# Shaping a nanobody against a thioredoxin-like protein

The starting design is a nanobody (VHH) that sits across a helix and several loops of its target, a thioredoxin-like fold domain-containing protein from Candidatus Altarchaeales. All structures here are modelled, and every effect on binding comes from a computed interface score rather than an experiment.

Target sequence: MVKLVLYTGTNCPKCPAAHGVVEEVANELGLVNGKDYVVKNIDDEEVMIEALQNQVASTPAIVINNEVAFIGDVPSKEELLKKLK

Starting design: EVQVVESGGGLVQPGGSLRLSCAASGFSFITVDVVIGWYRQAPGNQHERVAIINNNGVAFYPDSVKGRFTISRDNAKNTGYLQMNSLKSEDTAVYYCATIANLRGRPLTKYWGQGTQVTVSS

Structure prediction before any mutation:
Amino acid sequence: MVKLVLYTGTNCPKCPAAHGVVEEVANELGLVNGKDYVVKNIDDEEVMIEALQNQVASTPAIVINNEVAFIGDVPSKEELLKKLK
Amino acid sequence: EVQVVESGGGLVQPGGSLRLSCAASGFSFITVDVVIGWYRQAPGNQHERVAIINNNGVAFYPDSVKGRFTISRDNAKNTGYLQMNSLKSEDTAVYYCATIANLRGRPLTKYWGQGTQVTVSS
């Protein structure tokens, strides 16, 4: 079951930093890419449609358990850990 | 207050072209990530998305209009556009623009215009 979706875009200045924070947290918690979290790019049509359905129009965005947790900004590692438990 | 106004609709013969405009106010396309979508509804039908452009300028179209319709945006003018070429009678509909954003302090919101009629008739 995927718990976390990170939405990115190709022309997204903050997205590399957000990806880095997700990777750090995933490594600390033992989360597996493709199983516990996934990174998706809104430049793919199906991803853009999915993102809108999940209440996301801005990147980076982190959706945890189908709720928007962070949008338009990069969370700290501590903030992201709090949202995951 | 956010407002969206479509313009550019009208009567055109098959094979003709029209350019629709979508002027937004109340927030800036330069400072806010905005997804712009064009939708249409013919009498008795559900809304159909005919174009969407994300904040990165990447556009998507359904097969029914691909190659004929082009969505674009001019963020400095706070305006989106839909260029419609090679129009067919089945393109007849009311066309709506939506500007879609997570504005500061608000959940995702779609801001719709009033619609503009496009009629393709010989």

Numbering is sequential along each chain and follows no antibody scheme. In the binder's CDR2 loop, N54, N56, V58 and F60 gather around target D43, while its framework residue R49 forms a salt bridge with target E45. From CDR1, D33 meets target S58 and T59, and V35 rests against target M48, L52 and A57. From CDR3, N102 and L108 cover the target's Q55 to S58 loop.

Each trial makes one substitution in the current lead, the best design so far.

## Trial 1: F60R

Problem: Binder F60 lies beside acidic target residues. How does arginine fare there?

Solution: F60R ranks far worse. The phenylalanine ring lies against target D43, D44, E45 and M48, whereas the variant cannot be placed reliably. This suggests that the patch needs a flat packing surface more than an opposite charge.

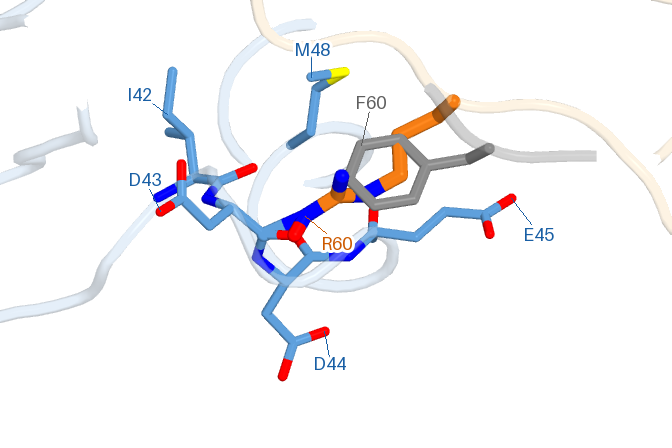
F60R near target D43, D44, E45 and M48, with the old side chain gray, the new one orange and target residues blue. These views use one predicted model apiece and draw its polar contacts as dashes; the discussion ignores those that don't recur across predictions.

## Trial 2: F60H

Problem: What if histidine takes the same position?

Solution: With F60H, predicted affinity is about unchanged. The smaller ring still meets target E45 and M48 and hydrogen-bonds to the D43 backbone. That bond may offset the loss of its contact with target D44 and of binder V35's contact with target M48. The current lead keeps F60.

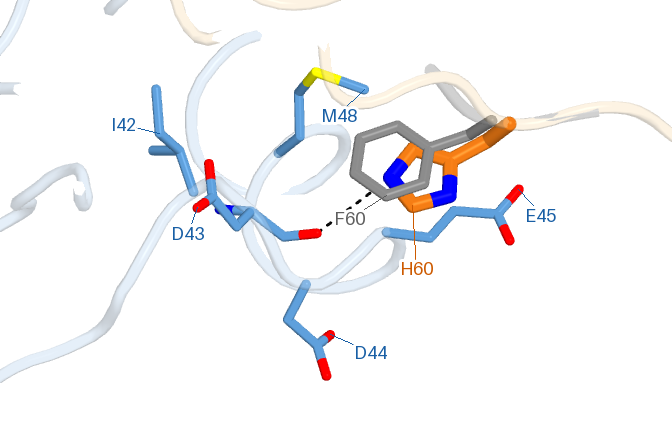
F60H beside target D43, D44, E45 and M48.

## Trial 3: F60K

Problem: How does lysine compare with the binder's F60?

Solution: F60K is expected to be a much weaker binder. The ring's contacts with target D43, D44, E45 and M48 give way to an uncertain binding mode. Like arginine, lysine seems a poor stand-in for an aromatic face.

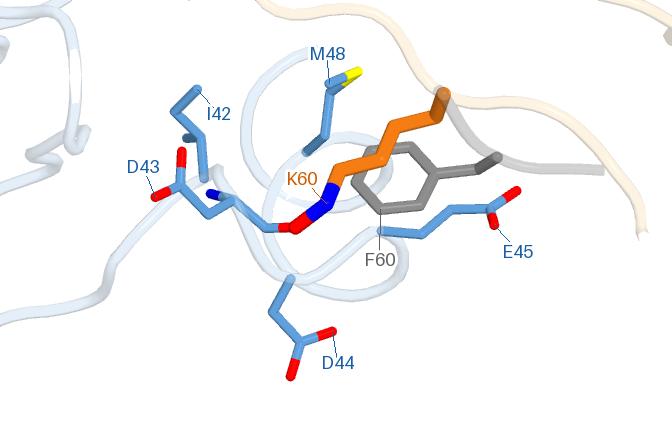
F60K beside target D43, D44, E45 and M48.

## Trial 4: V58I

Problem: What does enlarging binder V58, in CDR2, to isoleucine do?

Solution: V58I ranks about the same and is not kept. Both side chains lean on target D43, and the added carbon finds no new partner.

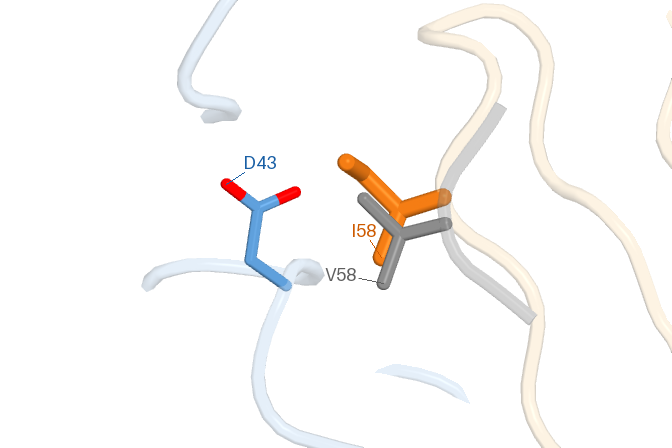
V58I next to target D43.

## Trial 5: I52Y

Problem: How does tyrosine fare in place of the binder's CDR2 residue I52?

Solution: I52Y is roughly equivalent by the score. Isoleucine only grazes target L52, while tyrosine settles against target M48. The new contact may add little because other binder residues already cover that methionine. Isoleucine stays.

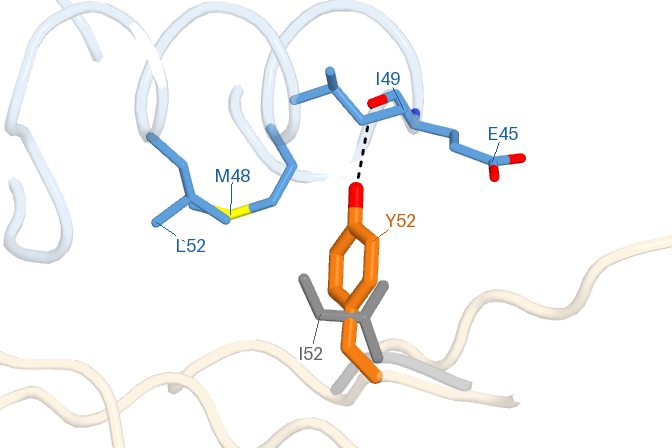
I52Y facing target E45, M48, I49 and L52.

## Trial 6: N102W

Problem: What follows when binder N102, in CDR3, becomes tryptophan?

Solution: Predicted affinity decreases sharply with N102W. Asparagine hydrogen-bonds to the backbone of target Q55, A57 and S58 and touches target I71. The variant has no dependable placement, probably because a bulky indole cannot reproduce the small amide's bonds.

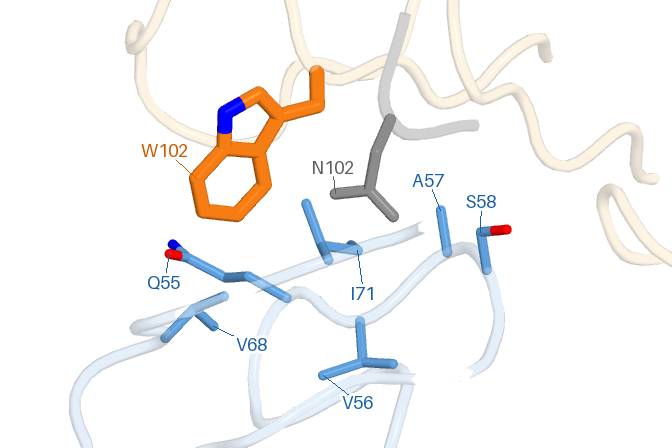
N102W among target Q55, V56, A57, S58 and I71.

## Trial 7: N54R

Problem: Binder N54, in CDR2, faces target D43. What does arginine do there?

Solution: N54R ranks about level, so asparagine remains. Its hydrogen bonds to target D43 and the I42 backbone are exchanged in the variant for a salt bridge with D43 and packing against I42 and M48. Binder N56 gains a bond to the target's T10 backbone, but binder V35 loses target M48 and L52, and binder L108 loses target A57. Gains and losses appear to cancel.

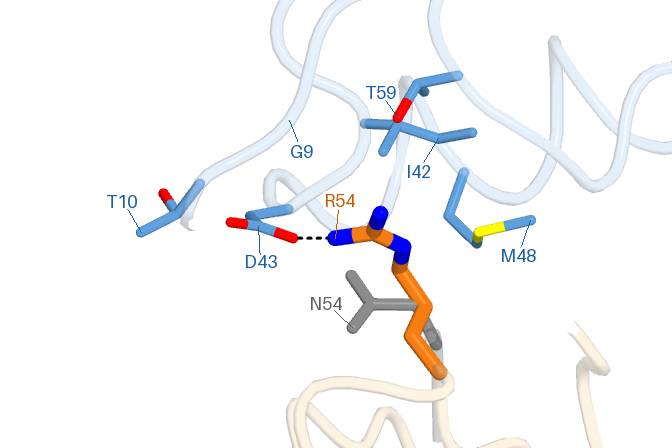
N54R near target T10, I42, D43 and M48.

## Trial 8: K110F

Problem: What is the effect of phenylalanine at the binder's CDR3 residue K110?

Solution: K110F is expected to enhance affinity, and the variant becomes the current lead. Neither side chain touches the target consistently, and binder V35 loses its contact with target L52, so the contacts do not explain the gain.

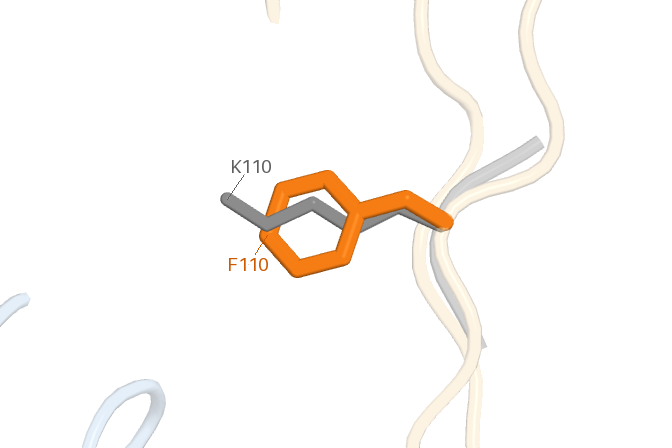
K110F, with no target residue close enough to draw.

## Trial 9: D33T

Problem: How does threonine compare with binder D33 in CDR1?

Solution: D33T is far inferior by the score. Threonine still rests against target S58 but lacks aspartate's hydrogen bond to the target's T59 backbone. The carboxylate probably supplies a polar anchor that threonine's hydroxyl cannot match.

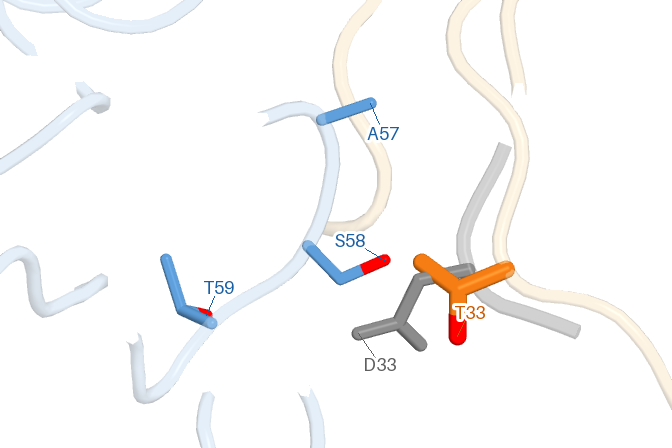
D33T beside target A57, S58 and T59.

## Trial 10: N54D

Problem: What happens when the amide of binder N54 becomes the carboxylate of aspartate?

Solution: N54D is expected to reduce affinity greatly. Asparagine bonds to target D43 and the I42 backbone and lies against I42 and M48, whereas the variant's position is unresolved. Aspartate has a similar shape, but it lacks the hydrogen-bond donor and likely repels target D43.

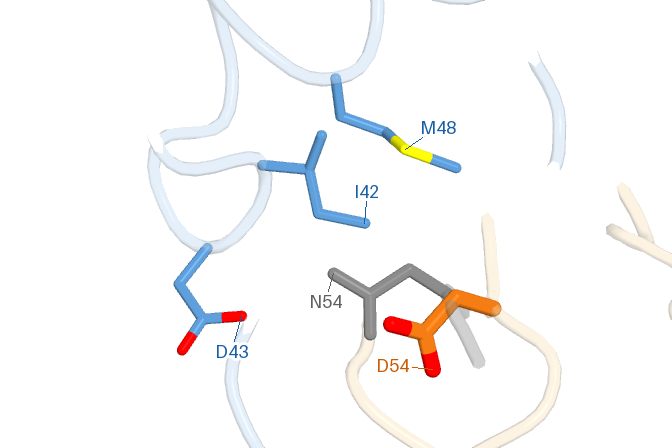
N54D near target I42, D43 and M48.

## Trial 11: N55L

Problem: How does the design respond to leucine at binder N55 in CDR2?

Solution: Predicted affinity increases, and N55L joins K110F in the current lead. Asparagine has no lasting target contact, while leucine reaches target I42, a hydrophobic pairing that plausibly explains the gain. Binder D33 also gains a hydrogen bond to target S58, though binder N56 loses touch with target N11.

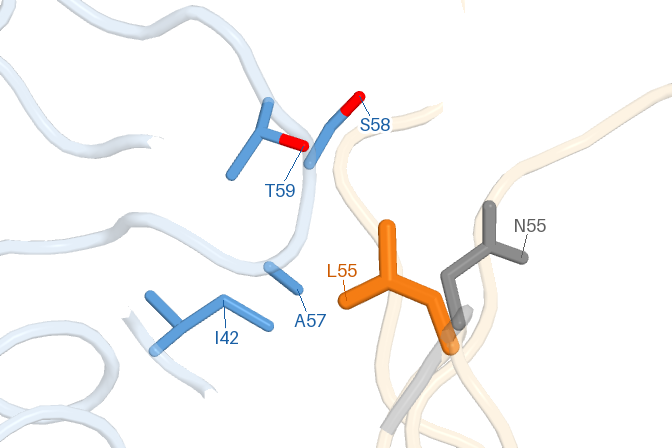
N55L with target I42, A57, S58 and T59.

## Trial 12: Y61F

Problem: What comes of changing binder Y61, in CDR2, to phenylalanine?

Solution: Y61F leaves predicted affinity essentially unchanged and is not carried forward. Either ring merely brushes target E45, so the hydroxyl seems to contribute little.

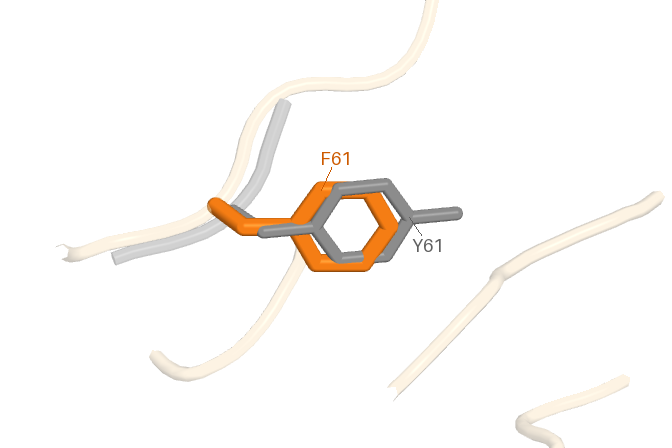
Y61F, with no target residue near enough to show.

## Trial 13: F60H

Problem: With K110F and N55L in place, how does histidine fare at binder position 60?

Solution: F60H now ranks far worse. Phenylalanine still covers target D43, D44, E45 and M48, but the histidine variant has no trustworthy pose. The same substitution is neutral in trial 2, so its effect apparently depends on the rest of the binder, in a way the contacts do not reveal.

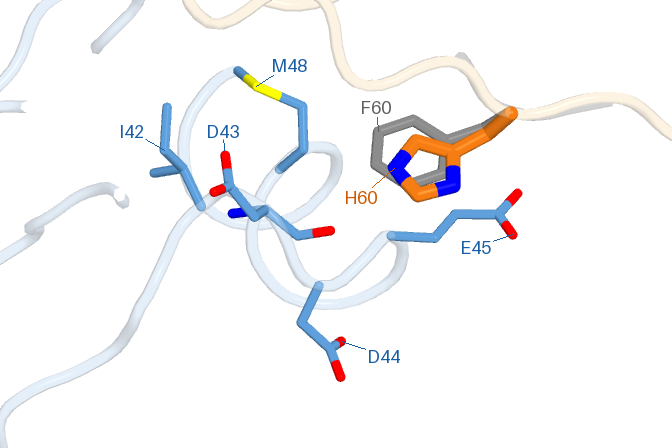
F60H near target I42, D43, D44, E45 and M48.

## Trial 14: F60K

Problem: What does lysine do at binder position 60 in this background?

Solution: Predicted affinity decreases steeply with F60K. No reliable arrangement replaces the ring's packing across target D43, D44, E45 and M48. As in trial 3, a flexible, charged chain appears unsuited to this surface.

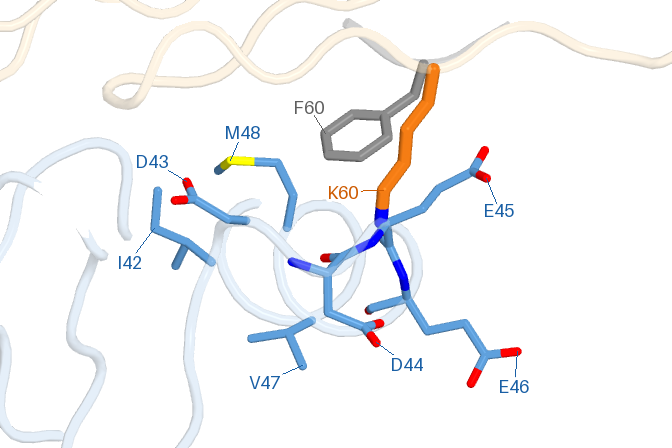
F60K laid onto the earlier design's pose, with target I42 through M48.

## Trial 15: N102R

Problem: How does arginine compare with the binder's N102?

Solution: N102R is expected to be a far weaker binder. In the current lead, asparagine bonds to the backbone of target Q55 and A57 and touches target I71, while the variant cannot be positioned with confidence. Arginine and tryptophan can both donate hydrogen bonds, so size and geometry are probably what matter.

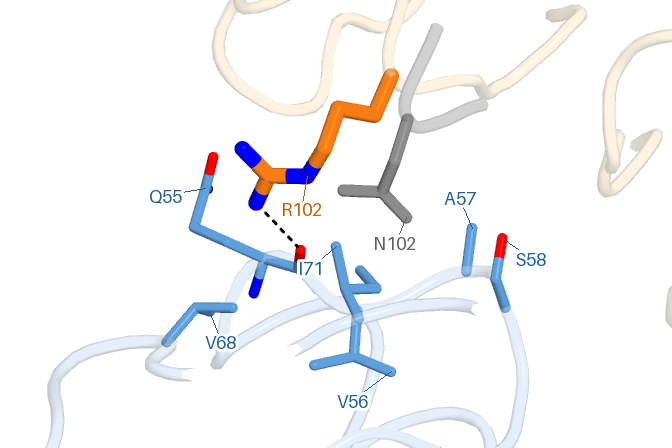
N102R among target Q55, V56, A57, S58 and I71.

## Trial 16: T109R

Problem: What if binder T109, in CDR3, becomes arginine?

Solution: T109R is comparable by the score, and threonine stays. Neither residue holds a steady contact with the target. Neighbouring binder L108 loses its contact with target L52, at no evident cost.

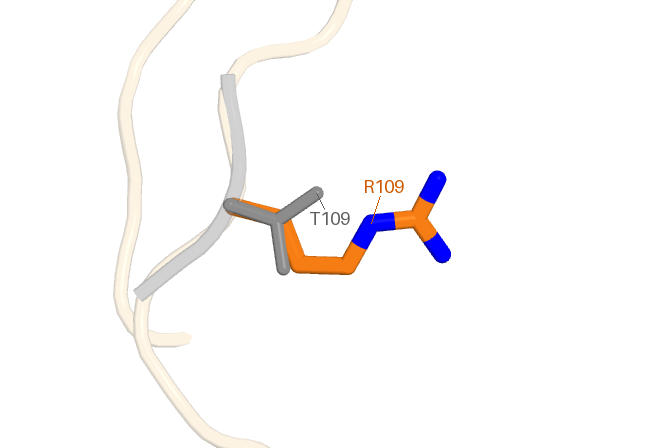
T109R, with no target residue within drawing range.

## Trial 17: N54D

Problem: With leucine now beside it, how does binder position 54 respond to aspartate?

Solution: N54D again ranks far worse. Asparagine's bonds to target D43 and the I42 backbone give way to an uncertain pose. The neighbouring leucine apparently cannot make up for a lost donor and a likely charge clash.

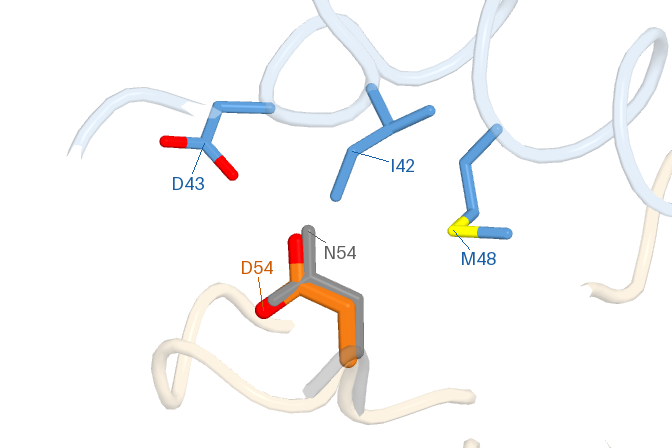
N54D laid onto the earlier design's pose, with target I42, D43 and M48.

## Trial 18: L108A

Problem: What is the effect of alanine at the binder's CDR3 residue L108?

Solution: L108A is superior by the score and is carried forward. Leucine lies against target L52, Q55 and A57. Alanine instead touches target Q55 and V56, and its backbone hydrogen-bonds to that of Q55. Binder P107 now meets target Q55 too, and binder N102 regains its bond to the target's S58 backbone. The smaller side chain may let CDR3 settle closer to this loop.

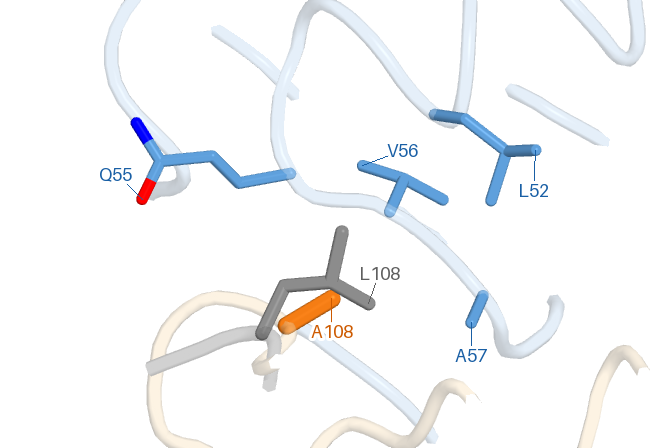
L108A beside target L52, Q55, V56 and A57.

## K110F, N55L and L108A together

The best design overall carries these three substitutions. It ranks far better than the start, and its interface is predicted with confidence.

Final design: EVQVVESGGGLVQPGGSLRLSCAASGFSFITVDVVIGWYRQAPGNQHERVAIINLNGVAFYPDSVKGRFTISRDNAKNTGYLQMNSLKSEDTAVYYCATIANLRGRPATFYWGQGTQVTVSS

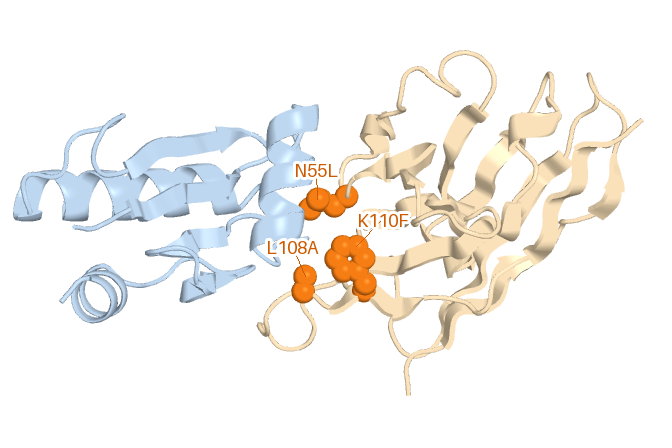
The whole final complex, with the target pale blue, the binder pale orange and the side chains changed by K110F, N55L and L108A as orange spheres.

## What this target wants from a binder

Around the target's I42 to M48 stretch, the predictions favor phenylalanine at binder position 60, a hydrogen-bond donor such as asparagine at 54, and leucine at 55 to meet target I42. They disfavor aspartate at 54 and, despite the acidic surface, lysine or arginine at 60. Histidine at 60 is tolerated in only one of two backgrounds.

Along the target's Q55 to T59 loop, the predictions favor compact residues and hydrogen bonds, many of them to backbone: aspartate at binder position 33, asparagine at 102 and alanine at 108. They argue against threonine at 33 and large side chains at 102.

Phenylalanine at binder position 110 is also favored, for no reason visible in the contacts, while the substitutions tried at 52, 58, 61 and 109 make little predicted difference.